The surface this binder covers, on a DUF4919 domain-containing protein from Cytophagales bacterium WSM2-2, is mostly helical and rich in aromatic rings and methionines, with a glutamate among them.

Target sequence: MNINELSDNELNIFQQVISLCGTMEEKSKQLKDSGTFDKYREIHNQYLRLINTTEDKEEFNEALKRLIFLNWYHMMEPSCFTGLWELDGDTIHESYLHLNDYLKTNKADGELKWMVSYYSHNDWTILLYSEKEMPELTAFVKSVDRTKSHLPDKDVLAKTMIDRGQMGKYFASM

Starting antibody Fv: VH: QVQLQQSGAELMKPGASVKISCKATGYIIKHGLTAWVKQRPGHGLEWIGEINLFYDYINYNEKFKGKATFTADTSSNTAYMQLSSLTSEDSAVYYCARLIGLPYARFYWGQGTTLTVSS VL: DIQMTQTTSSLSASLGDRVTISCRASQDISNELNWYQQKPDGTVKLLIYYTSNLHSGVPSRFSGSGSGTDYSLTISNLEQEDIATYFCQQYYSYPLTFGGGTKLEIK

In silico complex, binder last:
Amino acid sequence: MNINELSDNELNIFQQVISLCGTMEEKSKQLKDSGTFDKYREIHNQYLRLINTTEDKEEFNEALKRLIFLNWYHMMEPSCFTGLWELDGDTIHESYLHLNDYLKTNKADGELKWMVSYYSHNDWTILLYSEKEMPELTAFVKSVDRTKSHLPDKDVLAKTMIDRGQMGKYFASM
Amino acid sequence: QVQLQQSGAELMKPGASVKISCKATGYIIKHGLTAWVKQRPGHGLEWIGEINLFYDYINYNEKFKGKATFTADTSSNTAYMQLSSLTSEDSAVYYCARLIGLPYARFYWGQGTTLTVSS
Amino acid sequence: DIQMTQTTSSLSASLGDRVTISCRASQDISNELNWYQQKPDGTVKLLIYYTSNLHSGVPSRFSGSGSGTDYSLTISNLEQEDIATYFCQQYYSYPLTFGGGTKLEIK
């Protein structure tokens, strides 16, 4: 499955979620009963498979950005709003190994760095996975100045976040 | 870490309206679930309700319907609660709080805003 | 609505003591209960979530227990900074409700 097909699948889930009525508990039950949590778990796994198989550097970078976003997002917001529930721990772990290697080898671009800096306002979301085996990621997260937003100007986000899965919708809504 | 900074103390007359602000850092307020809580001396803590603008979700405690109105300004990353038709019963400390997304309803609180309604 | 009752409104203890603060729900809440600390300056922070899980950065002298309708917060080896009011909060059903609070003072 390629990056564009994964974007379409995330959009379908987003549209399902925004159409739900009821309390948070009722919405969660609807998402569980429809198999939506299982579908999004598979999309998350597919992003990692894409990272492991693609020879396209730009596709690799984009998939990594989206994968790390989903790791953070599912810990930060209720599943009835995100569609994300019980992501695979092995997938999360391996995604952070890729990020650590990117930081270690100086391959992380400016966008990935400001994104990880933004996530690091809640550093426990990353440190839970990184602290034993991922020294470069751990050092990066611990060095982040939490008094700063780290976000680009909203005009930049509006232009650069088009058609980039739920990550794009999140950052474009600034 | 999630940080919420509330507006300063307010002194109001009965019948007026007031708008209390809650500025967020560490996340985009539009995407977060923001709760509001009232604390009066001798009455403990009361959950007023909660809002998530991105998902167009608002849940008011029935006791506060018509009294409280939730909004947010995404450009300033700030949530608001407006209280209308103020009476002395509205004199309290008001907190905003952010719910963290696991099923455990964990709230991280602002510093509180004191409202005094007196004639 | 689920009523949360903390029958002890204030409690006085000595440094180093062990204290237990009780909270009772008007119905079974299936351990969906959190504990919060409110300092005298009004600052509120989470201590315990889901009955017994210690929130990150909270000292290990705090612990929670209970089930059904009966829950408790235990503070061992009391320290000066533990001067605060302690609230339980249920999230089993809306509206979310809080106990009346227990004010802890050090002799």

Numbering is sequential along each chain. Binder residues are marked heavy or light, and all others are the target's. At the start, CDR-H1 reaches Y170 and S173, CDR-H2 gathers around F81, and CDR-H3 meets M76 and E77. All structures and outcomes here are computed, not measured.

Heavy I28 rests against Y118, Y170 and M174, and its backbone hydrogen-bonds to Y118. With heavy I28T, does the modelled binder become less sticky?

No, it is predicted to become stickier, and the change is kept. Threonine touches only M174, but heavy Y27 now meets W72 and M76, and the heavy G32 backbone bonds to E77. The smaller side chain may let the loop settle better.

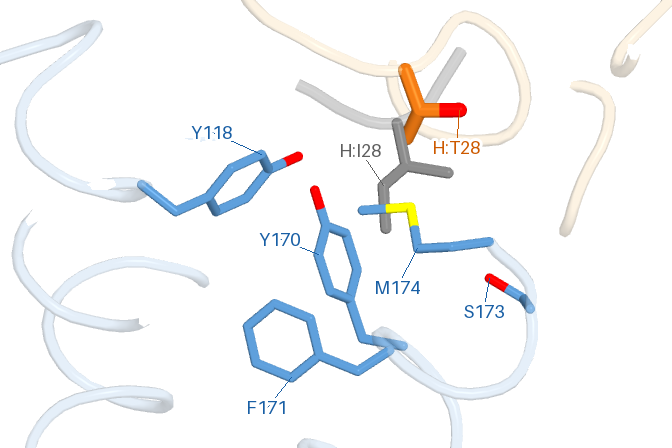
Heavy I28T near Y118, Y170 and M174, with the old side chain gray, the new one orange and target residues blue. Throughout, dashed lines are the polar contacts of just the one model drawn; the text follows the consensus of the predictions, so the two can differ.

Heavy L33 touches M24, P78 and F81, and heavy I100 touches M76. Heavy Y55 lies against F81 and hydrogen-bonds to Y73, Q166 and the F81 backbone. Will the target be bound less tightly after heavy L33F+Y55I+I100M?

Yes, far less tightly in the prediction, and no reliable binding arrangement emerges. Losing the ring beside F81 is a plausible cause, though any of the three changes could be responsible.

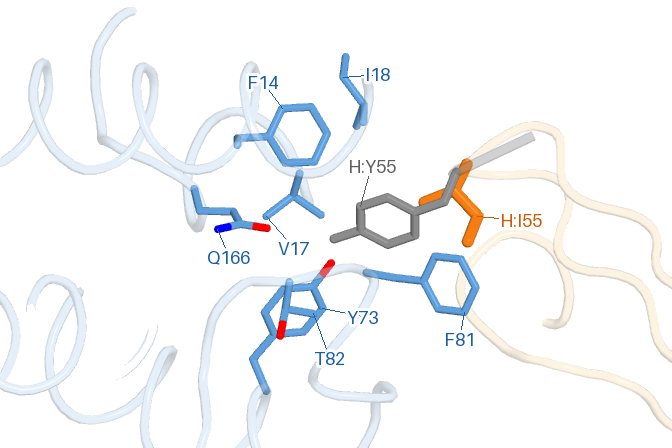
Heavy Y55I near Y73, F81 and Q166.

Is heavy H31Q, which replaces a histidine that leans on Y170 and hydrogen-bonds to S173, harmful or helpful to the complex?

Very harmful, as computed, leaving the binder's placement uncertain. Glutamine can also form hydrogen bonds, so the missing feature may be histidine's compact, flat ring against Y170.

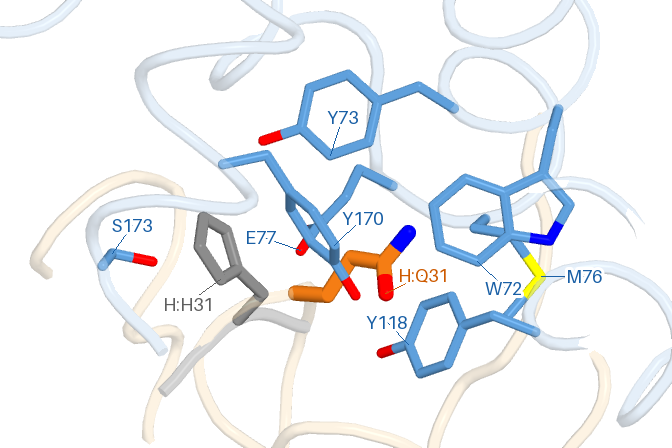
Heavy H31Q, laid onto the earlier design's pose, near Y170 and S173.

Besides that histidine's contacts, heavy F54 touches F14 and S173, and heavy R106 touches W124. Is the heavy H31R+F54L+R106M variant an improvement over the best design so far?

No, it is predicted to be a large step backward, with no trustworthy structure. Losing the histidine may be enough, although the other changes could contribute.

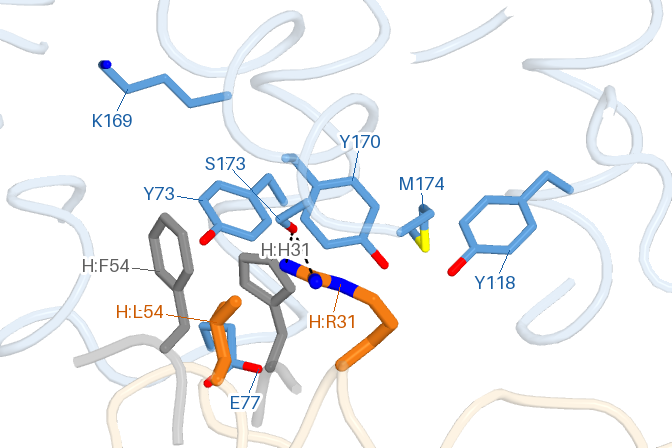
Heavy H31R+F54L near Y73, Y170 and S173.

Heavy Y55T+I100A shortens the side chains that meet Y73, F81 and Q166 in one loop and M76 in another. Should I expect it to leave binding intact, or change it?

Expect a change, much for the worse. The binder cannot be placed with confidence, perhaps because threonine and alanine are too small to cover these largely hydrophobic patches.

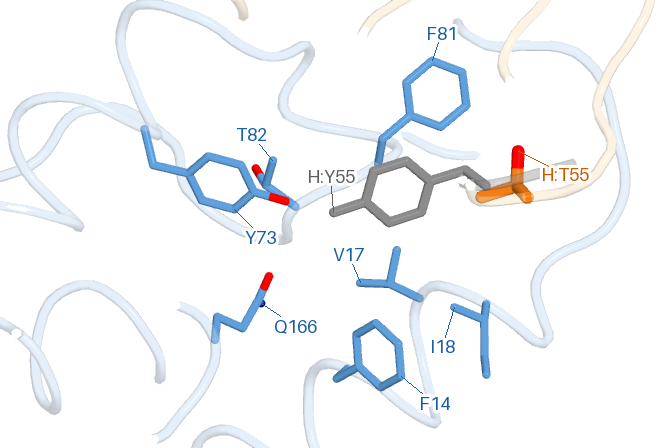
Heavy Y55T near Y73, F81 and Q166.

Heavy L102 sits against H74 and M75. After heavy L102I, does the binder bind more or less avidly?

Apparently neither; predicted binding looks about the same, and leucine stays. Isoleucine touches H74 and P78, and heavy I100 gains W124, but heavy G101 loses its backbone bond to M75 and heavy Y104 leaves P78. The gains and losses may cancel.

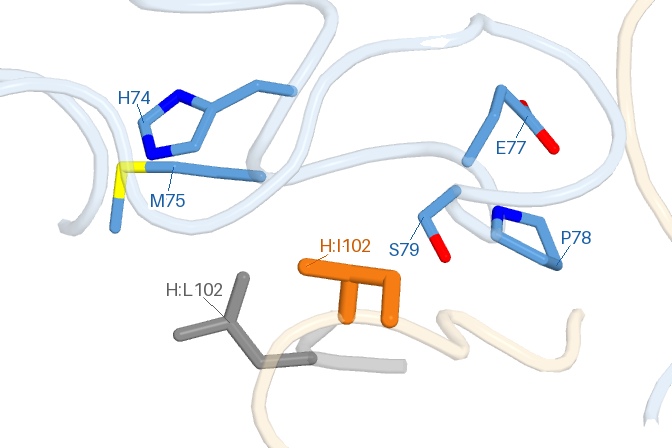
Heavy L102I near H74, M75 and P78.

Heavy Y55R+Y104S removes the tyrosine on F81 and another that touches M24 and P78. Does this variant become less sticky toward the target?

Yes, it is predicted to be far less sticky, without a dependable pose. A flexible, charged arginine probably suits the F81 patch poorly, but its effect cannot be separated from the serine's.

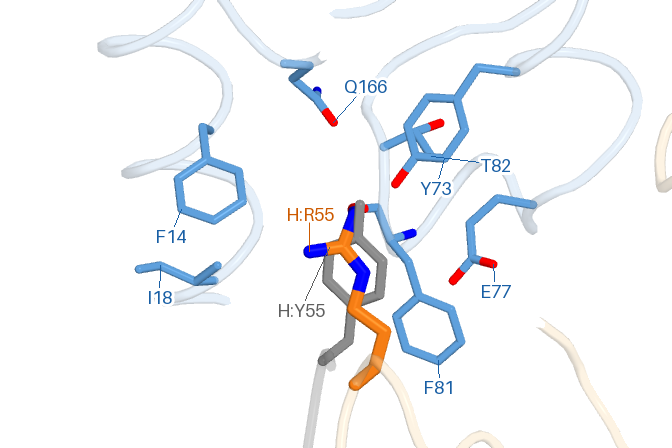
Heavy Y55R near F14, I18 and F81.

Heavy N52 hydrogen-bonds to E77 and touches F81, heavy Y55 holds its three hydrogen bonds, and heavy G101 bonds backbone to backbone with M75. Will the target be bound less tightly after heavy N52Y+Y55F+G101V?

No, far more tightly by prediction, and this becomes the best design so far. Heavy Y52 keeps the E77 bond while lying against E77 and F81. Heavy F55 gives up the hydrogen bonds and nestles among F14, I18 and F81, and heavy V101 covers M76, E77 and P78.

Elsewhere, heavy K30 gains a bond to the S173 backbone, while heavy Q1 and heavy Y27 lose contacts. Burying more nonpolar surface may explain the gain, though no single change can take the credit.

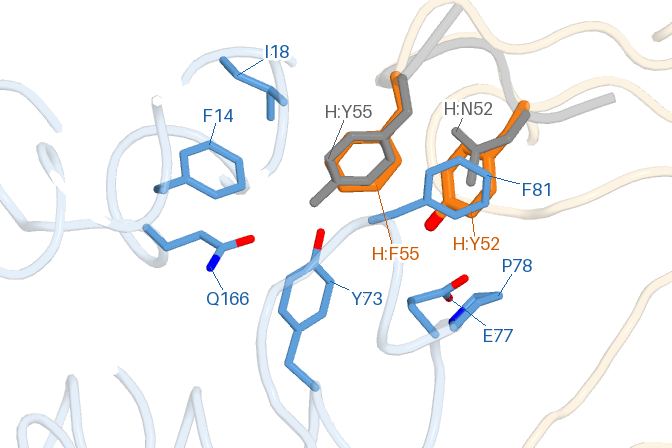
Heavy N52Y+Y55F near F14, I18, E77 and F81.

Heavy G26 only grazes H121, and heavy F54 now rests on S173. Is heavy G26S+F54Y harmful or helpful to the complex?

Harmful, the prediction says. Both new residues keep those contacts, yet heavy F55 loses F14 and I18, and heavy V101 loses M76. Accommodating the tyrosine hydroxyl may displace the neighbouring ring.

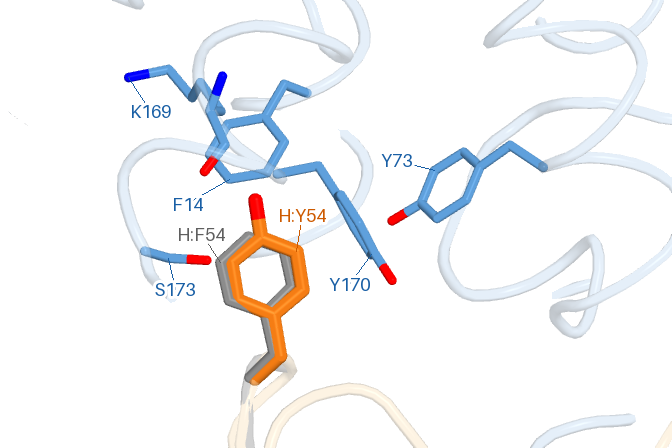
Heavy F54Y near F14, Y170 and S173.

Heavy H31 touches Y170 and M174 and bonds to S173 and the Y170 backbone, while heavy F55 meets F14, I18 and F81. Does heavy H31N+F55Y improve on the best design so far?

No, it is a predicted step backward. Asparagine still touches Y170 and bonds to S173, but loses M174 and the backbone bond. Tyrosine recovers its earlier hydrogen bonds and trades F14 and I18 for V17. Those bonds apparently do not repay the combined losses.

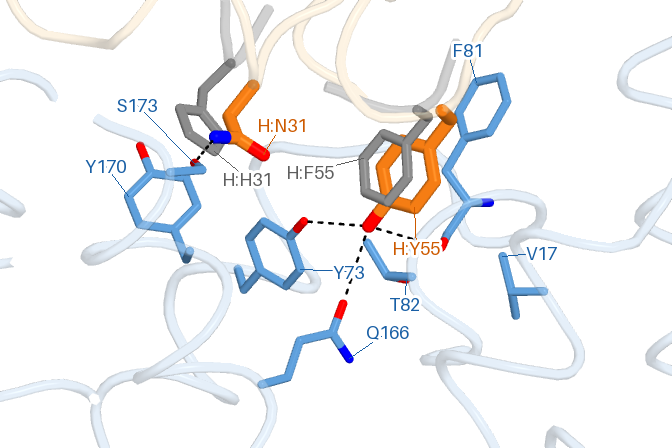
Heavy H31N+F55Y near Y73, F81, Q166 and Y170.

Heavy F55 occupies the F81 patch, whereas heavy L99 merely brushes M76 and P78, and light Y92 skims E25. Should I expect heavy F55G+L99Y + light Y92H to leave binding intact, or change it?

Expect it to change, greatly for the worse. Glycine scarcely reaches K27 and F81, heavy Y99 finds no lasting contact, and light H92 remains marginal. Removing the phenylalanine ring is the likeliest cause.

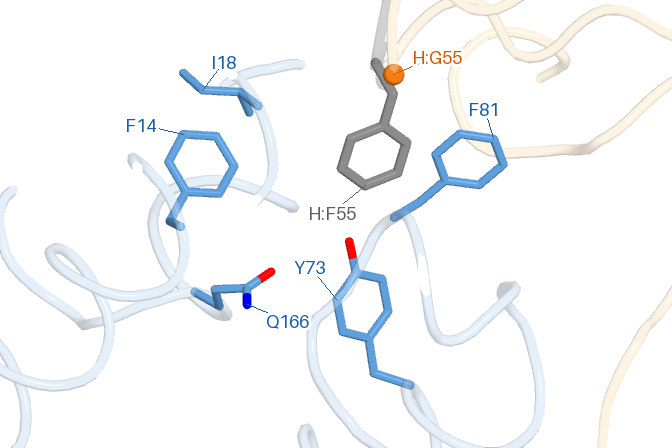
Heavy F55G near F14, I18 and F81.

Heavy K30 bonds to the S173 backbone, and heavy H31 engages Y170, S173 and M174. Light S93 hardly reaches E25. After heavy K30Y+H31W + light S93H, does the binder bind more or less avidly?

Far less avidly, it seems from the prediction, which yields no reliable complex. Two bulky rings may crowd a site that histidine fits.

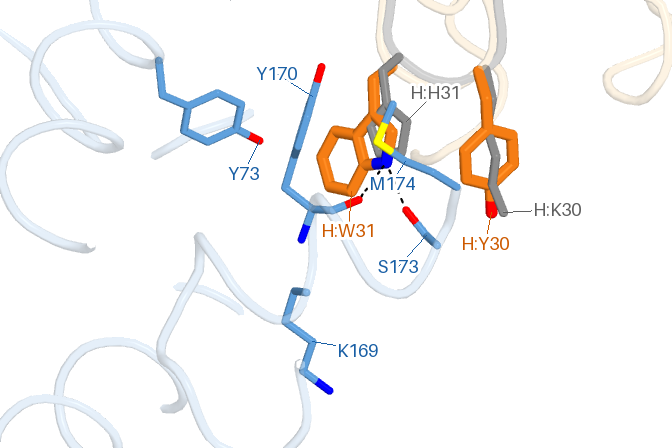
Heavy K30Y+H31W near Y170, S173 and M174.

Heavy Y52 bonds to E77 and covers F81, and heavy R98 forms a salt bridge with E77. With heavy Y52L+R98S, does the binder become less sticky?

Yes, less sticky, as modelled. Leucine touches P78 and F81, serine has no stable partner, and heavy F55 slips from F14 and I18. Depriving E77 of two polar partners probably contributes.

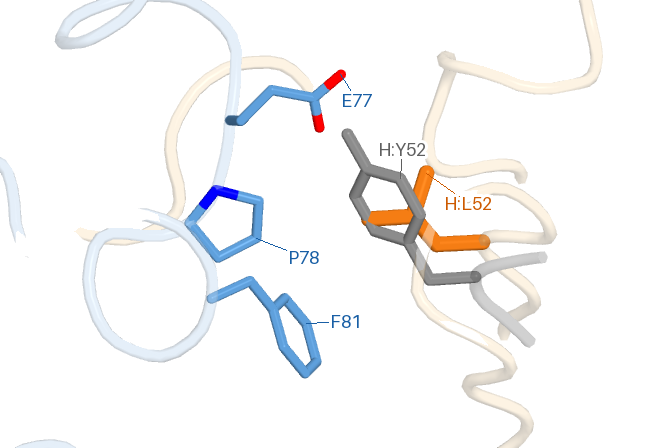
Heavy Y52L near E77, P78 and F81.

Heavy V101 lies over M76, E77 and P78, while heavy R106 now only skims W124. Will the target be bound less tightly after heavy V101E+R106M?

No, tighter binding is predicted, and both changes are kept. Glutamate still touches E77 and P78 and adds a backbone-to-backbone bond with M76; methionine makes no consistent contact. Heavy F107 gains W124, heavy Q1 bonds to R146, and heavy F54 takes over F14 from heavy F55. A glutamate beside E77 offers no charge attraction, so the benefit may come from the loop resettling.

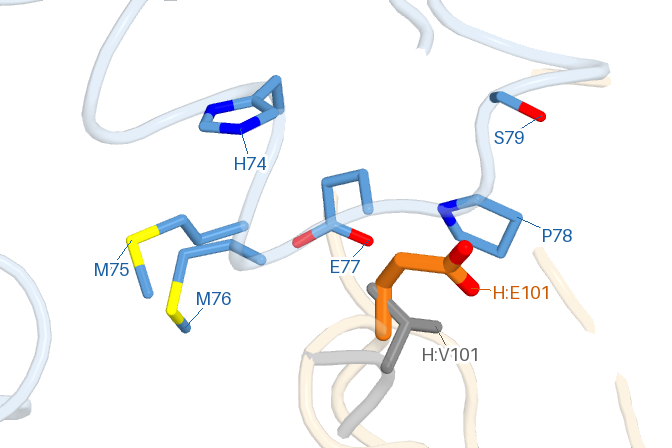
Heavy V101E near M76, E77 and P78.

Heavy L33 brushes E77 and P78, heavy L102 touches H74 and M75 with a backbone bond to the latter, and heavy Y108 hydrogen-bonds to N122. Is heavy L33F+L102M+Y108W harmful or helpful to the complex?

Very harmful, by prediction. Without a dependable structure, contacts cannot explain why. Both variants containing heavy L33F fare badly, but neither isolates it.

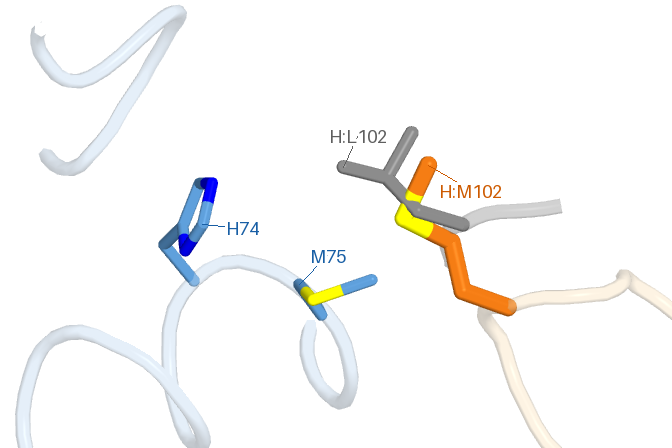
Heavy L102M near H74 and M75.

Which design comes out best overall?

The one carrying heavy I28T+N52Y+Y55F+G101E+R106M, which is predicted to bind far better than the start, with a confidently modelled interface.

Final sequence: VH: QVQLQQSGAELMKPGASVKISCKATGYTIKHGLTAWVKQRPGHGLEWIGEIYLFFDYINYNEKFKGKATFTADTSSNTAYMQLSSLTSEDSAVYYCARLIELPYAMFYWGQGTTLTVSS VL: DIQMTQTTSSLSASLGDRVTISCRASQDISNELNWYQQKPDGTVKLLIYYTSNLHSGVPSRFSGSGSGTDYSLTISNLEQEDIATYFCQQYYSYPLTFGGGTKLEIK

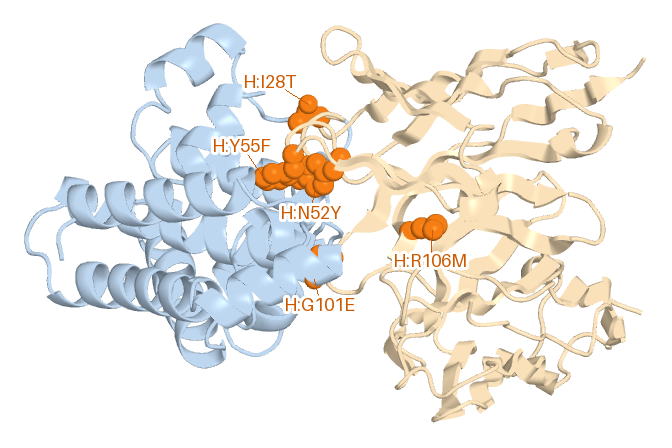
The whole final complex, with the target pale blue, the binder pale orange and side chains that differ from the start as orange spheres.

What does this target want from a binder?

The predictions favor aromatic rings around F81, with tyrosine at heavy 52 and phenylalanine at heavy 55, beside heavy F54 on F14. They favor polar partners for E77, supplied by heavy Y52 and heavy R98. Near Y170, S173 and M174, they prefer histidine at heavy 31 and a small threonine at heavy 28, both supported by single changes. Along H74 to P78, the favored loop combines hydrophobic heavy I100 and heavy L102 with backbone hydrogen bonds from heavy 101 and 102.

The predictions argue against replacing heavy H31. Less certainly, since those changes come in combinations, they also discourage removing the ring at heavy 55, stripping E77 of its partners, altering heavy F54 or enlarging heavy L33.